# Nanobody variants against methylated-DNA--protein-cysteine methyltransferase

Target, from the Terrabacteria group: MNKQFEAVYALVRQIPAGKVATYGQIARWLGWDHGARTVGWALRSAPAGVPWHRVVNGRGAISLFDDGEQRLRLESEGICFNALGRIDLKVYGFDGFVKV

Starting nanobody, numbered sequentially along its chain: QVQLQESGGGLVQAGGSLRLSCAASGYPFRDLNMAWYRQAPGKEREFVAAITRRGTEYYADSVKGRFTISRDNAKNTVYLQMNSLKPEDTAVYYCAAHRRGEPGAEEYWGQGTQVTVSS

Computed backbone of the complex, before any changes:
Amino acid sequence: MNKQFEAVYALVRQIPAGKVATYGQIARWLGWDHGARTVGWALRSAPAGVPWHRVVNGRGAISLFDDGEQRLRLESEGICFNALGRIDLKVYGFDGFVKV
Amino acid sequence: QVQLQESGGGLVQAGGSLRLSCAASGYPFRDLNMAWYRQAPGKEREFVAAITRRGTEYYADSVKGRFTISRDNAKNTVYLQMNSLKPEDTAVYYCAAHRRGEPGAEEYWGQGTQVTVSS
């Protein structure tokens, strides 16, 4: 198992239902200068139980690679999308990461 | 162009059941994620349940355990079985379809079916 990927999963597990974090936010927390893409790749390989669906881009937009399932999961957790298909990060953004 | 037609709404007493249907046409049904939303008078539309093209089910907390979504790909139809109905379930229920693809695009809606739950 890739140790960088395990670090991503540990952080993503902290995001509660009804909240999201961004790829860049996670990368910066891990001290990675250009790590948002690596976070994305880690989440494509996420083990069962890692709430990868709670990670979005810096504009509050979701991934196109999940066949639209991410939106439905987030909506089931109470997140609302605007008319452009984006999440208001001021309302739904999570900022409570802690060192594990 | 996805076309959606809901049916099965009506008046029911609290504690009762209804089954909603939504027939889809105009696009390969197997490629659609299907969802139900509802809107009560004076309130914003809210998510109720969804079933992905792969069969994974999602539910709003307010309906979990009482409502069941299902799909029949042979009949191009999605269903919402609503049990243990409450007056707060009263709303117009809309079927929606989401095509695989770009965010915010290719979202399709039915005309809605009224569900009224009397106490």

All structures and binding outcomes here are computed predictions, not measurements.

## 1. Y58F+Y59H

Q: In the binder's CDR2, Y58 hydrogen-bonds to target E69 and rests against E69, L72 and R73, while Y59 grazes target S76. Should Y58F+Y59H go into affinity maturation?

A: No; it is predicted to undermine binding, so the starting design remains the incumbent, our best so far. No reliable pose emerges. Phenylalanine lacks the hydrogen-bonding hydroxyl, but either substitution could be responsible.

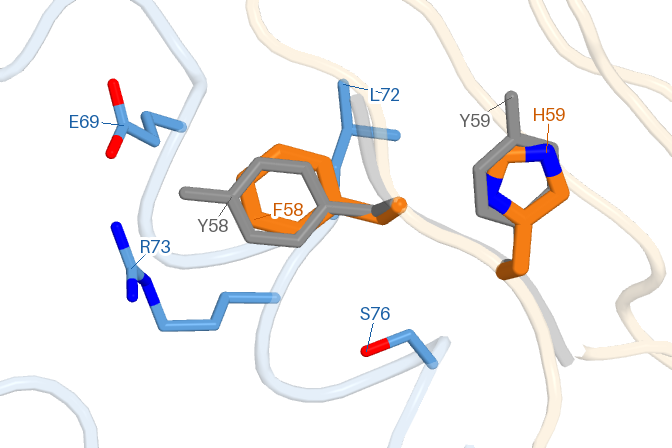
Y58F+Y59H near target E69, L72, R73 and S76, with old side chains gray, new ones orange and target residues blue. These views use one predicted model apiece and draw its polar contacts as dashes; the text follows the consensus of the predictions, so the two can differ.

## 2. N33T

Q: N33, in CDR1, hydrogen-bonds to the backbone of target D67 and touches target L72. Imagine changing only this residue, with N33T. How does affinity compare?

A: Predicted affinity is far lower, and the binder's placement becomes uncertain. Threonine is polar too, but its shorter, branched side chain probably cannot reach the backbone as asparagine's amide does.

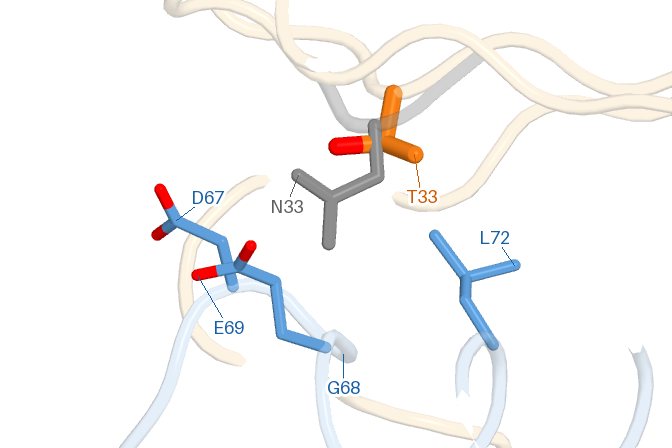
N33T beside target D67, G68, E69 and L72.

## 3. A50W+R100N

Q: A50, in CDR2, sits against target L72, and R100, in CDR3, forms a salt bridge with target D67. Does A50W+R100N gain or lose affinity?

A: It loses heavily in the prediction, with no dependable pose. Tryptophan may crowd L72, and neutral asparagine cannot keep the salt bridge, but we cannot separate the two effects.

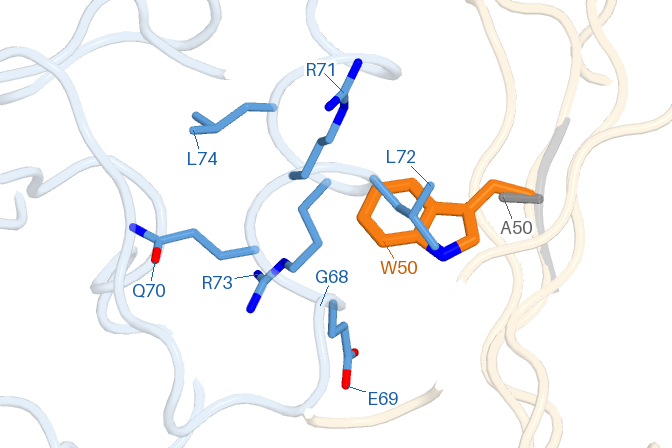
A50W laid onto the earlier design's pose, near target E69, L72 and R73.

## 4. T52F+T56R

Q: In CDR2, T52 leans on target E69, which T56 only brushes. What would you expect T52F+T56R to do to binding?

A: It is predicted to weaken binding greatly, and the new contacts are unclear. Arginine near glutamate sounds attractive, but two much larger side chains may not fit beside the target's helix.

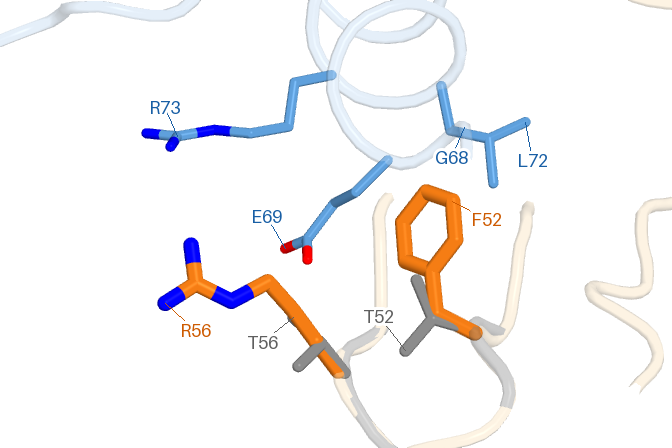
T52F+T56R laid onto the earlier design's pose, near target G68, E69, L72 and R73.

## 5. A50W+E107Y

Q: Binder A50 touches target L72, and E107, in CDR3, pairs its charge with target R71. Is A50W+E107Y worth carrying forward?

A: No; modelled binding is far weaker, without a trustworthy pose. Both variants containing W50 fare badly, which suggests crowding, although this one also removes the charge facing R71.

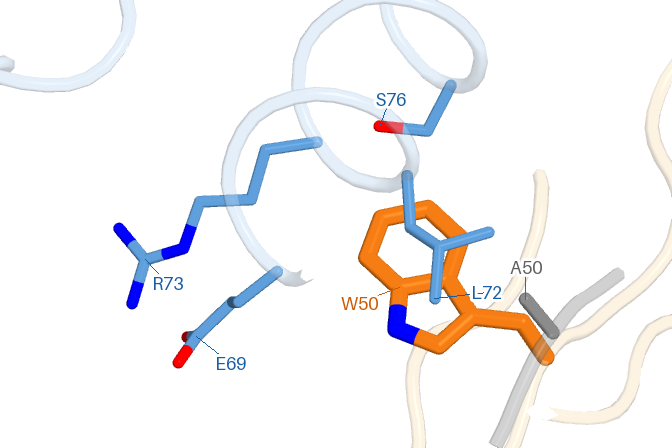
A50W with target E69, L72, R73 and S76.

## 6. Y58F

Q: Return to binder Y58 and its hydrogen bond to target E69. How does a variant with only Y58F compare with the incumbent?

A: Predicted affinity is comparable, and the incumbent stays. F58 still lies against target E69, L72 and R73, so the hydrogen bond appears dispensable. The loss in variant 1 thus points to Y59H or to the combination.

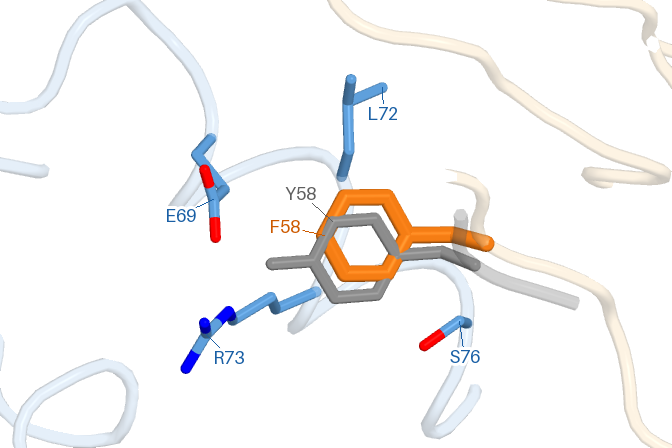
Y58F against target E69, L72, R73 and S76.

## 7. G55D+P103L

Q: G55, in CDR2, has no lasting target contact, while P103, in CDR3, rests on target L64. Does G55D+P103L gain or lose affinity?

A: It gains predicted affinity and becomes the incumbent. The new residues' contacts do not explain this: D55 makes no steady contact, and L103 only skims L64. Elsewhere, binder N33 adds a hydrogen bond to target D67 and leaves target L72, which binder F47 and H98 now touch. The benefit may therefore be indirect.

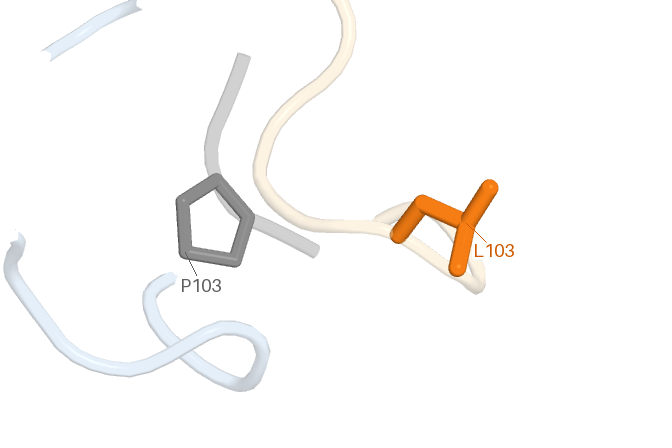
P103L with the old binder laid onto the new pose and no target residue close enough to draw.

## 8. N33V+A105S

Q: Binder N33 now hydrogen-bonds to both backbone and side chain of target D67, which A105 in CDR3 also touches. What might N33V+A105S do to binding?

A: Weaken it sharply, the prediction says. V33 merely grazes target D67 and L72, S105 has no stable contact, and binder F47, T52 and H98 lose packing. Valine's inability to replace the amide's hydrogen bonds is a likely contributor.

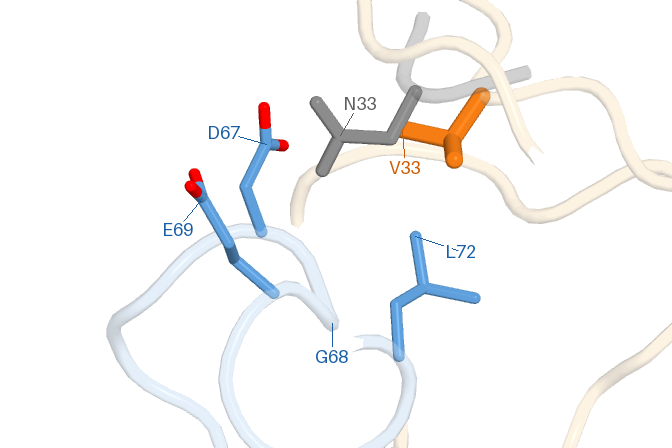
N33V near target D67, G68, E69 and L72.

## 9. Y58L

Q: In the incumbent, Y58 hydrogen-bonds to target E69 and lies against E69, R73 and S76. Should Y58L go into affinity maturation?

A: Yes; it is predicted to boost binding and becomes the incumbent. L58 nestles against target L72 and R73. Leucine plausibly fits this patch of helix better than a ring does, even though binder N33 loses its side-chain bond to target D67 and binder G104 its backbone bond to target L64.

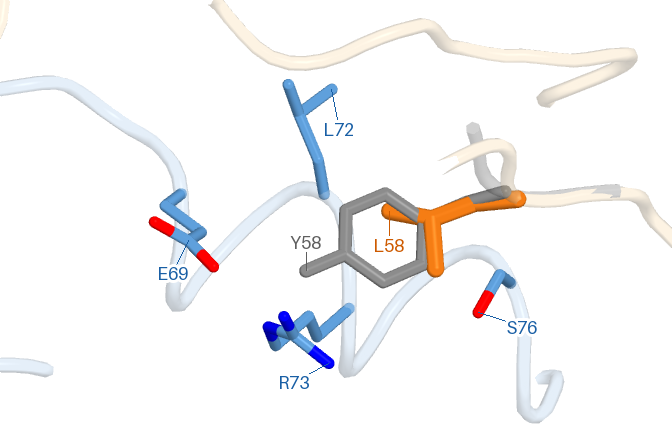
Y58L with target E69, L72, R73 and S76.

## 10. N33S+G104P

Q: Binder N33 retains its bond to the backbone of target D67, and G104, in CDR3, brushes target D66. How does affinity compare after N33S+G104P?

A: It is predicted to be lower. S33 scarcely reaches target D67 and L72, and P104 makes no lasting contact. Although binder R53 and R54 gain contacts with D67, serine seems too short for the backbone bond, and proline may also constrain CDR3.

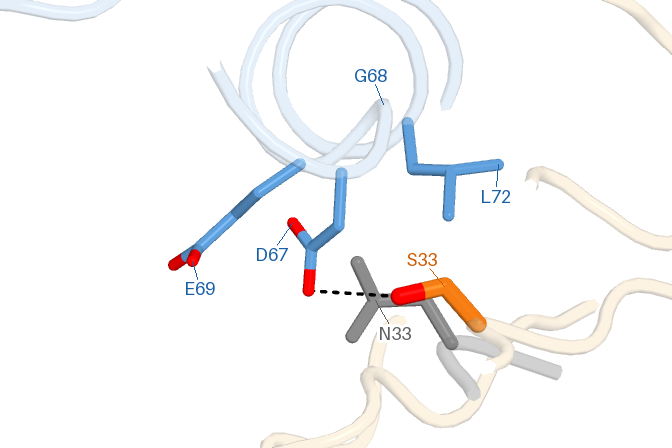
N33S beside target D67, G68, E69 and L72.

## 11. H98Y+A105T

Q: In CDR3, H98 rests on target G68 and L72, while A105 touches target D67 and shares a backbone hydrogen bond with target D66. Does H98Y+A105T gain or lose affinity?

A: It gains in the prediction, giving a new incumbent. Y98 covers target G68, R71 and L72, and T105 hydrogen-bonds to the D66 backbone. Binder N33 regains its side-chain bond to D67, while binder E107 loses its salt bridge to R71. The larger ring may cover the helix better, though neither substitution is tested alone.

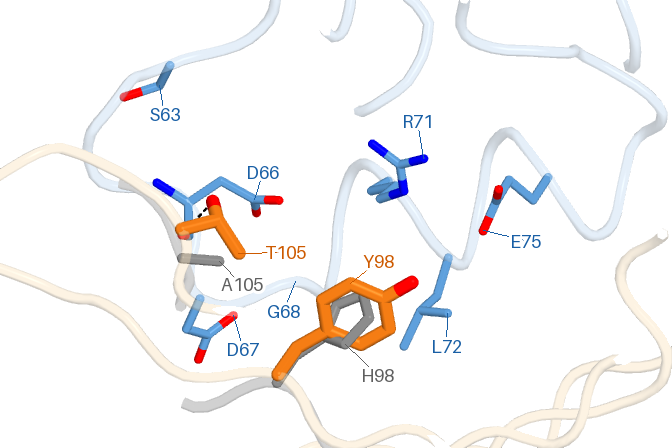
H98Y+A105T among target D66, D67, G68, R71 and L72.

## 12. R100V+T105K

Q: Binder R100 lies against target F65 and D67, and binder T105 bonds to the backbone of target D66. What do you expect from R100V+T105K?

A: Weaker binding is predicted. V100 hardly reaches D66 and D67, K105 finds no steady partner, and binder R45 comes near the like charge of target R71. Both substitutions probably loosen the hold on the target loop, despite lysine's complementary charge.

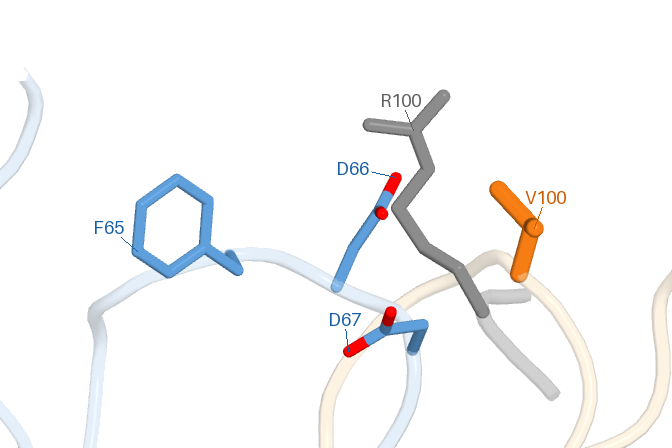
R100V near target F65, D66 and D67.

## 13. R54H

Q: R54, in CDR2, forms a salt bridge with target E69. Does R54H belong in affinity maturation?

A: It is optional; computed binding is about the same, and the incumbent keeps R54. H54 has no persistent contact, so the bridge apparently adds little, perhaps because water competes for both charges.

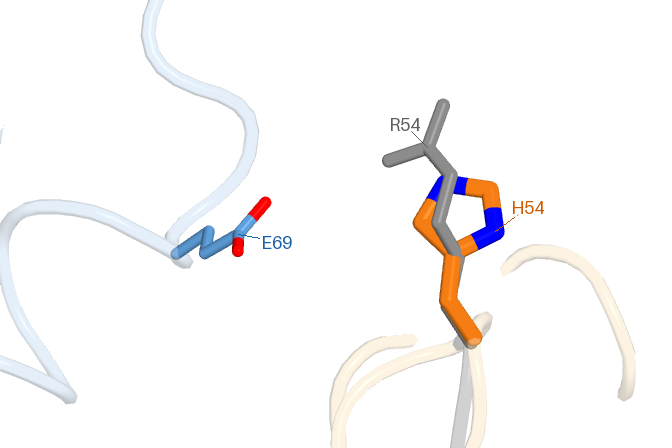
R54H beside target E69.

## 14. L58P

Q: Binder L58 sits against target L72 and R73. Picture the incumbent with only L58P. How does its affinity compare?

A: Modelled affinity is far lower. P58 touches target S76 instead of L72 and R73, so it probably lacks the reach of leucine or the aromatic residues. Proline may also distort the binder's backbone.

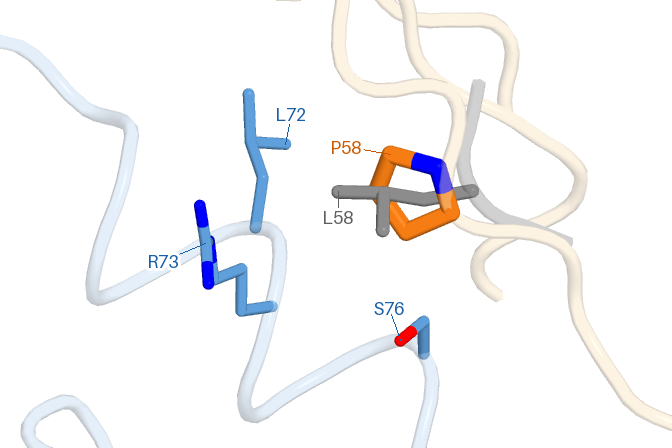
L58P with target L72, R73 and S76.

## 15. A50F+Y59I

Q: Binder A50 contacts target L72, and binder Y59 skims target S76. Does A50F+Y59I gain or lose affinity?

A: It loses a great deal of predicted affinity. F50 reaches target L72 and R73, while I59 makes no stable contact. Framework residues Y37 and F47 lose their packing against target E75, and F47 also leaves L72. As with tryptophan, bulk at position 50 may disturb the fit, though Y59I could contribute.

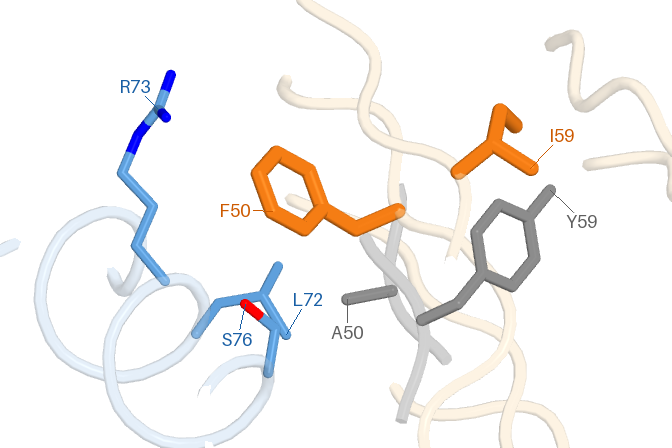
A50F+Y59I near target L72, R73 and S76.

## 16. Y98A+R99D

Q: In CDR3, Y98 spans target G68, R71 and L72, and R99 grazes target D67. What would Y98A+R99D do to binding, if anything?

A: It is expected to weaken binding severely, and no reliable pose emerges. Alanine removes the ring, while aspartate brings negative charge toward an acidic loop. Either could explain the loss.

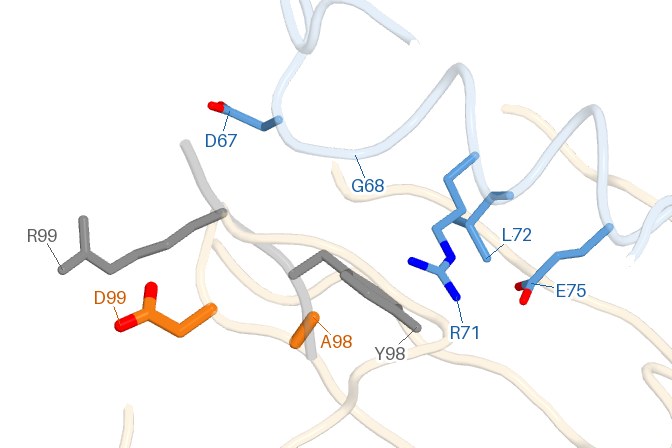
Y98A+R99D with target D67, G68, R71, L72 and E75.

## 17. R53K+Y59A

Q: In CDR2, R53 forms a salt bridge with target D67, and Y59 lightly touches target S76. Should R53K+Y59A go forward?

A: It is optional; predicted binding is roughly unchanged, and the incumbent stays. K53 keeps the bridge and A59 still brushes S76, suggesting that either positive residue serves at 53 and that the ring at 59 is not essential.

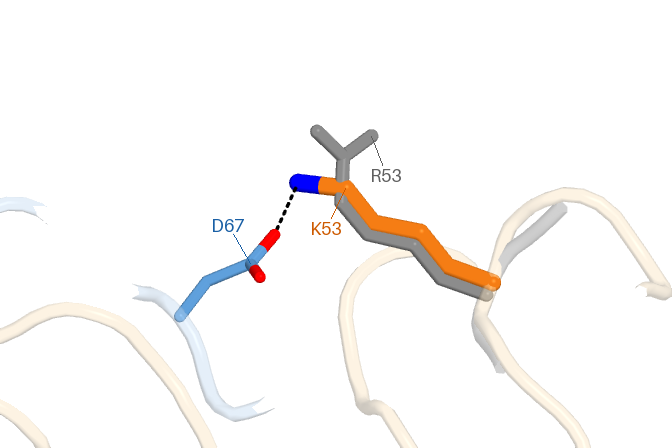
R53K beside target D67.

## 18. N33Y+T105M

Q: Binder N33 bonds to the backbone and side chain of target D67, and binder T105 to the backbone of target D66. How does N33Y+T105M compare with the incumbent?

A: Its computed affinity is far lower. Y33 hydrogen-bonds to target D67 and E69 and touches L72, while M105 lies against target D66, G68 and R71. Yet both bonds to the target's backbone disappear, and the added contacts apparently cannot replace them.

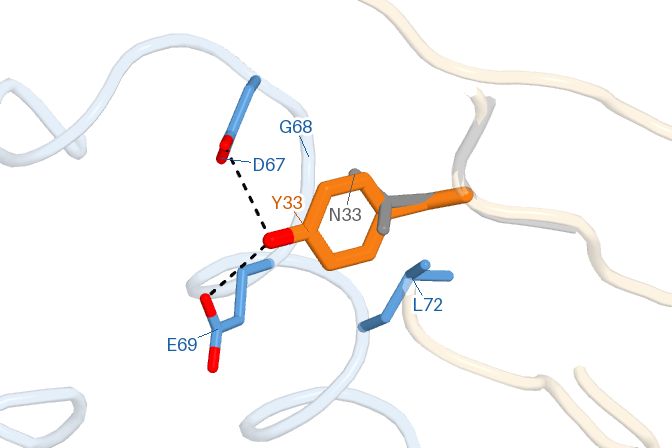
N33Y among target D67, G68, E69 and L72.

## What this target wants from a binder

The best design is variant 11, which carries G55D+Y58L+H98Y+P103L+A105T and is predicted to bind far better than the start, with a confidently modelled interface.

Final sequence: QVQLQESGGGLVQAGGSLRLSCAASGYPFRDLNMAWYRQAPGKEREFVAAITRRDTELYADSVKGRFTISRDNAKNTVYLQMNSLKPEDTAVYYCAAYRRGELGTEEYWGQGTQVTVSS

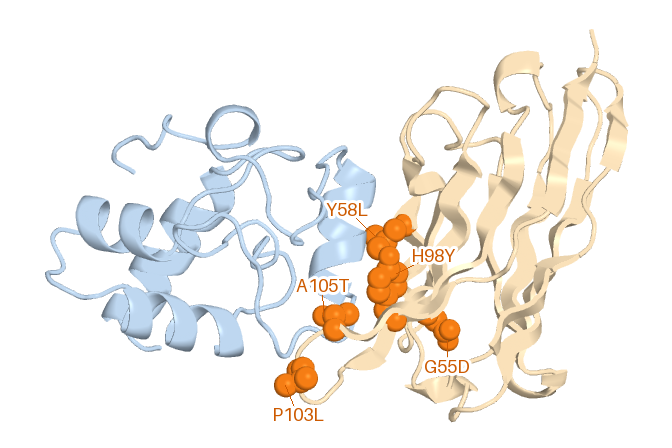
The whole final complex, with the target pale blue, the binder pale orange and side chains that differ from the start as orange spheres.

On the target's helix, the predictions favor well-fitted hydrophobic packing around L72. The binder supplies leucine at 58, tyrosine at 98 and a small alanine at 50, with framework F47 alongside and Y37 hydrogen-bonding to target E75.

At the target's acidic loop, they favor hydrogen bonds to the backbone, from binder N33 to target D67 and from binder T105 to target D66. Binder R100 lies against target F65 and D67, and either arginine or lysine at binder position 53 supplies a salt bridge. The bridge from binder R54 appears optional, while binder D55 and L103 help as a pair for no clear direct reason.

The predictions argue against threonine at 33 and proline at 58. With less certainty, because the substitutions come in pairs, they also disfavor the other tested replacements of N33, large rings at 50, loss of the ring at 98, acid at 99, shorter neutral residues at 100 and long side chains at 105.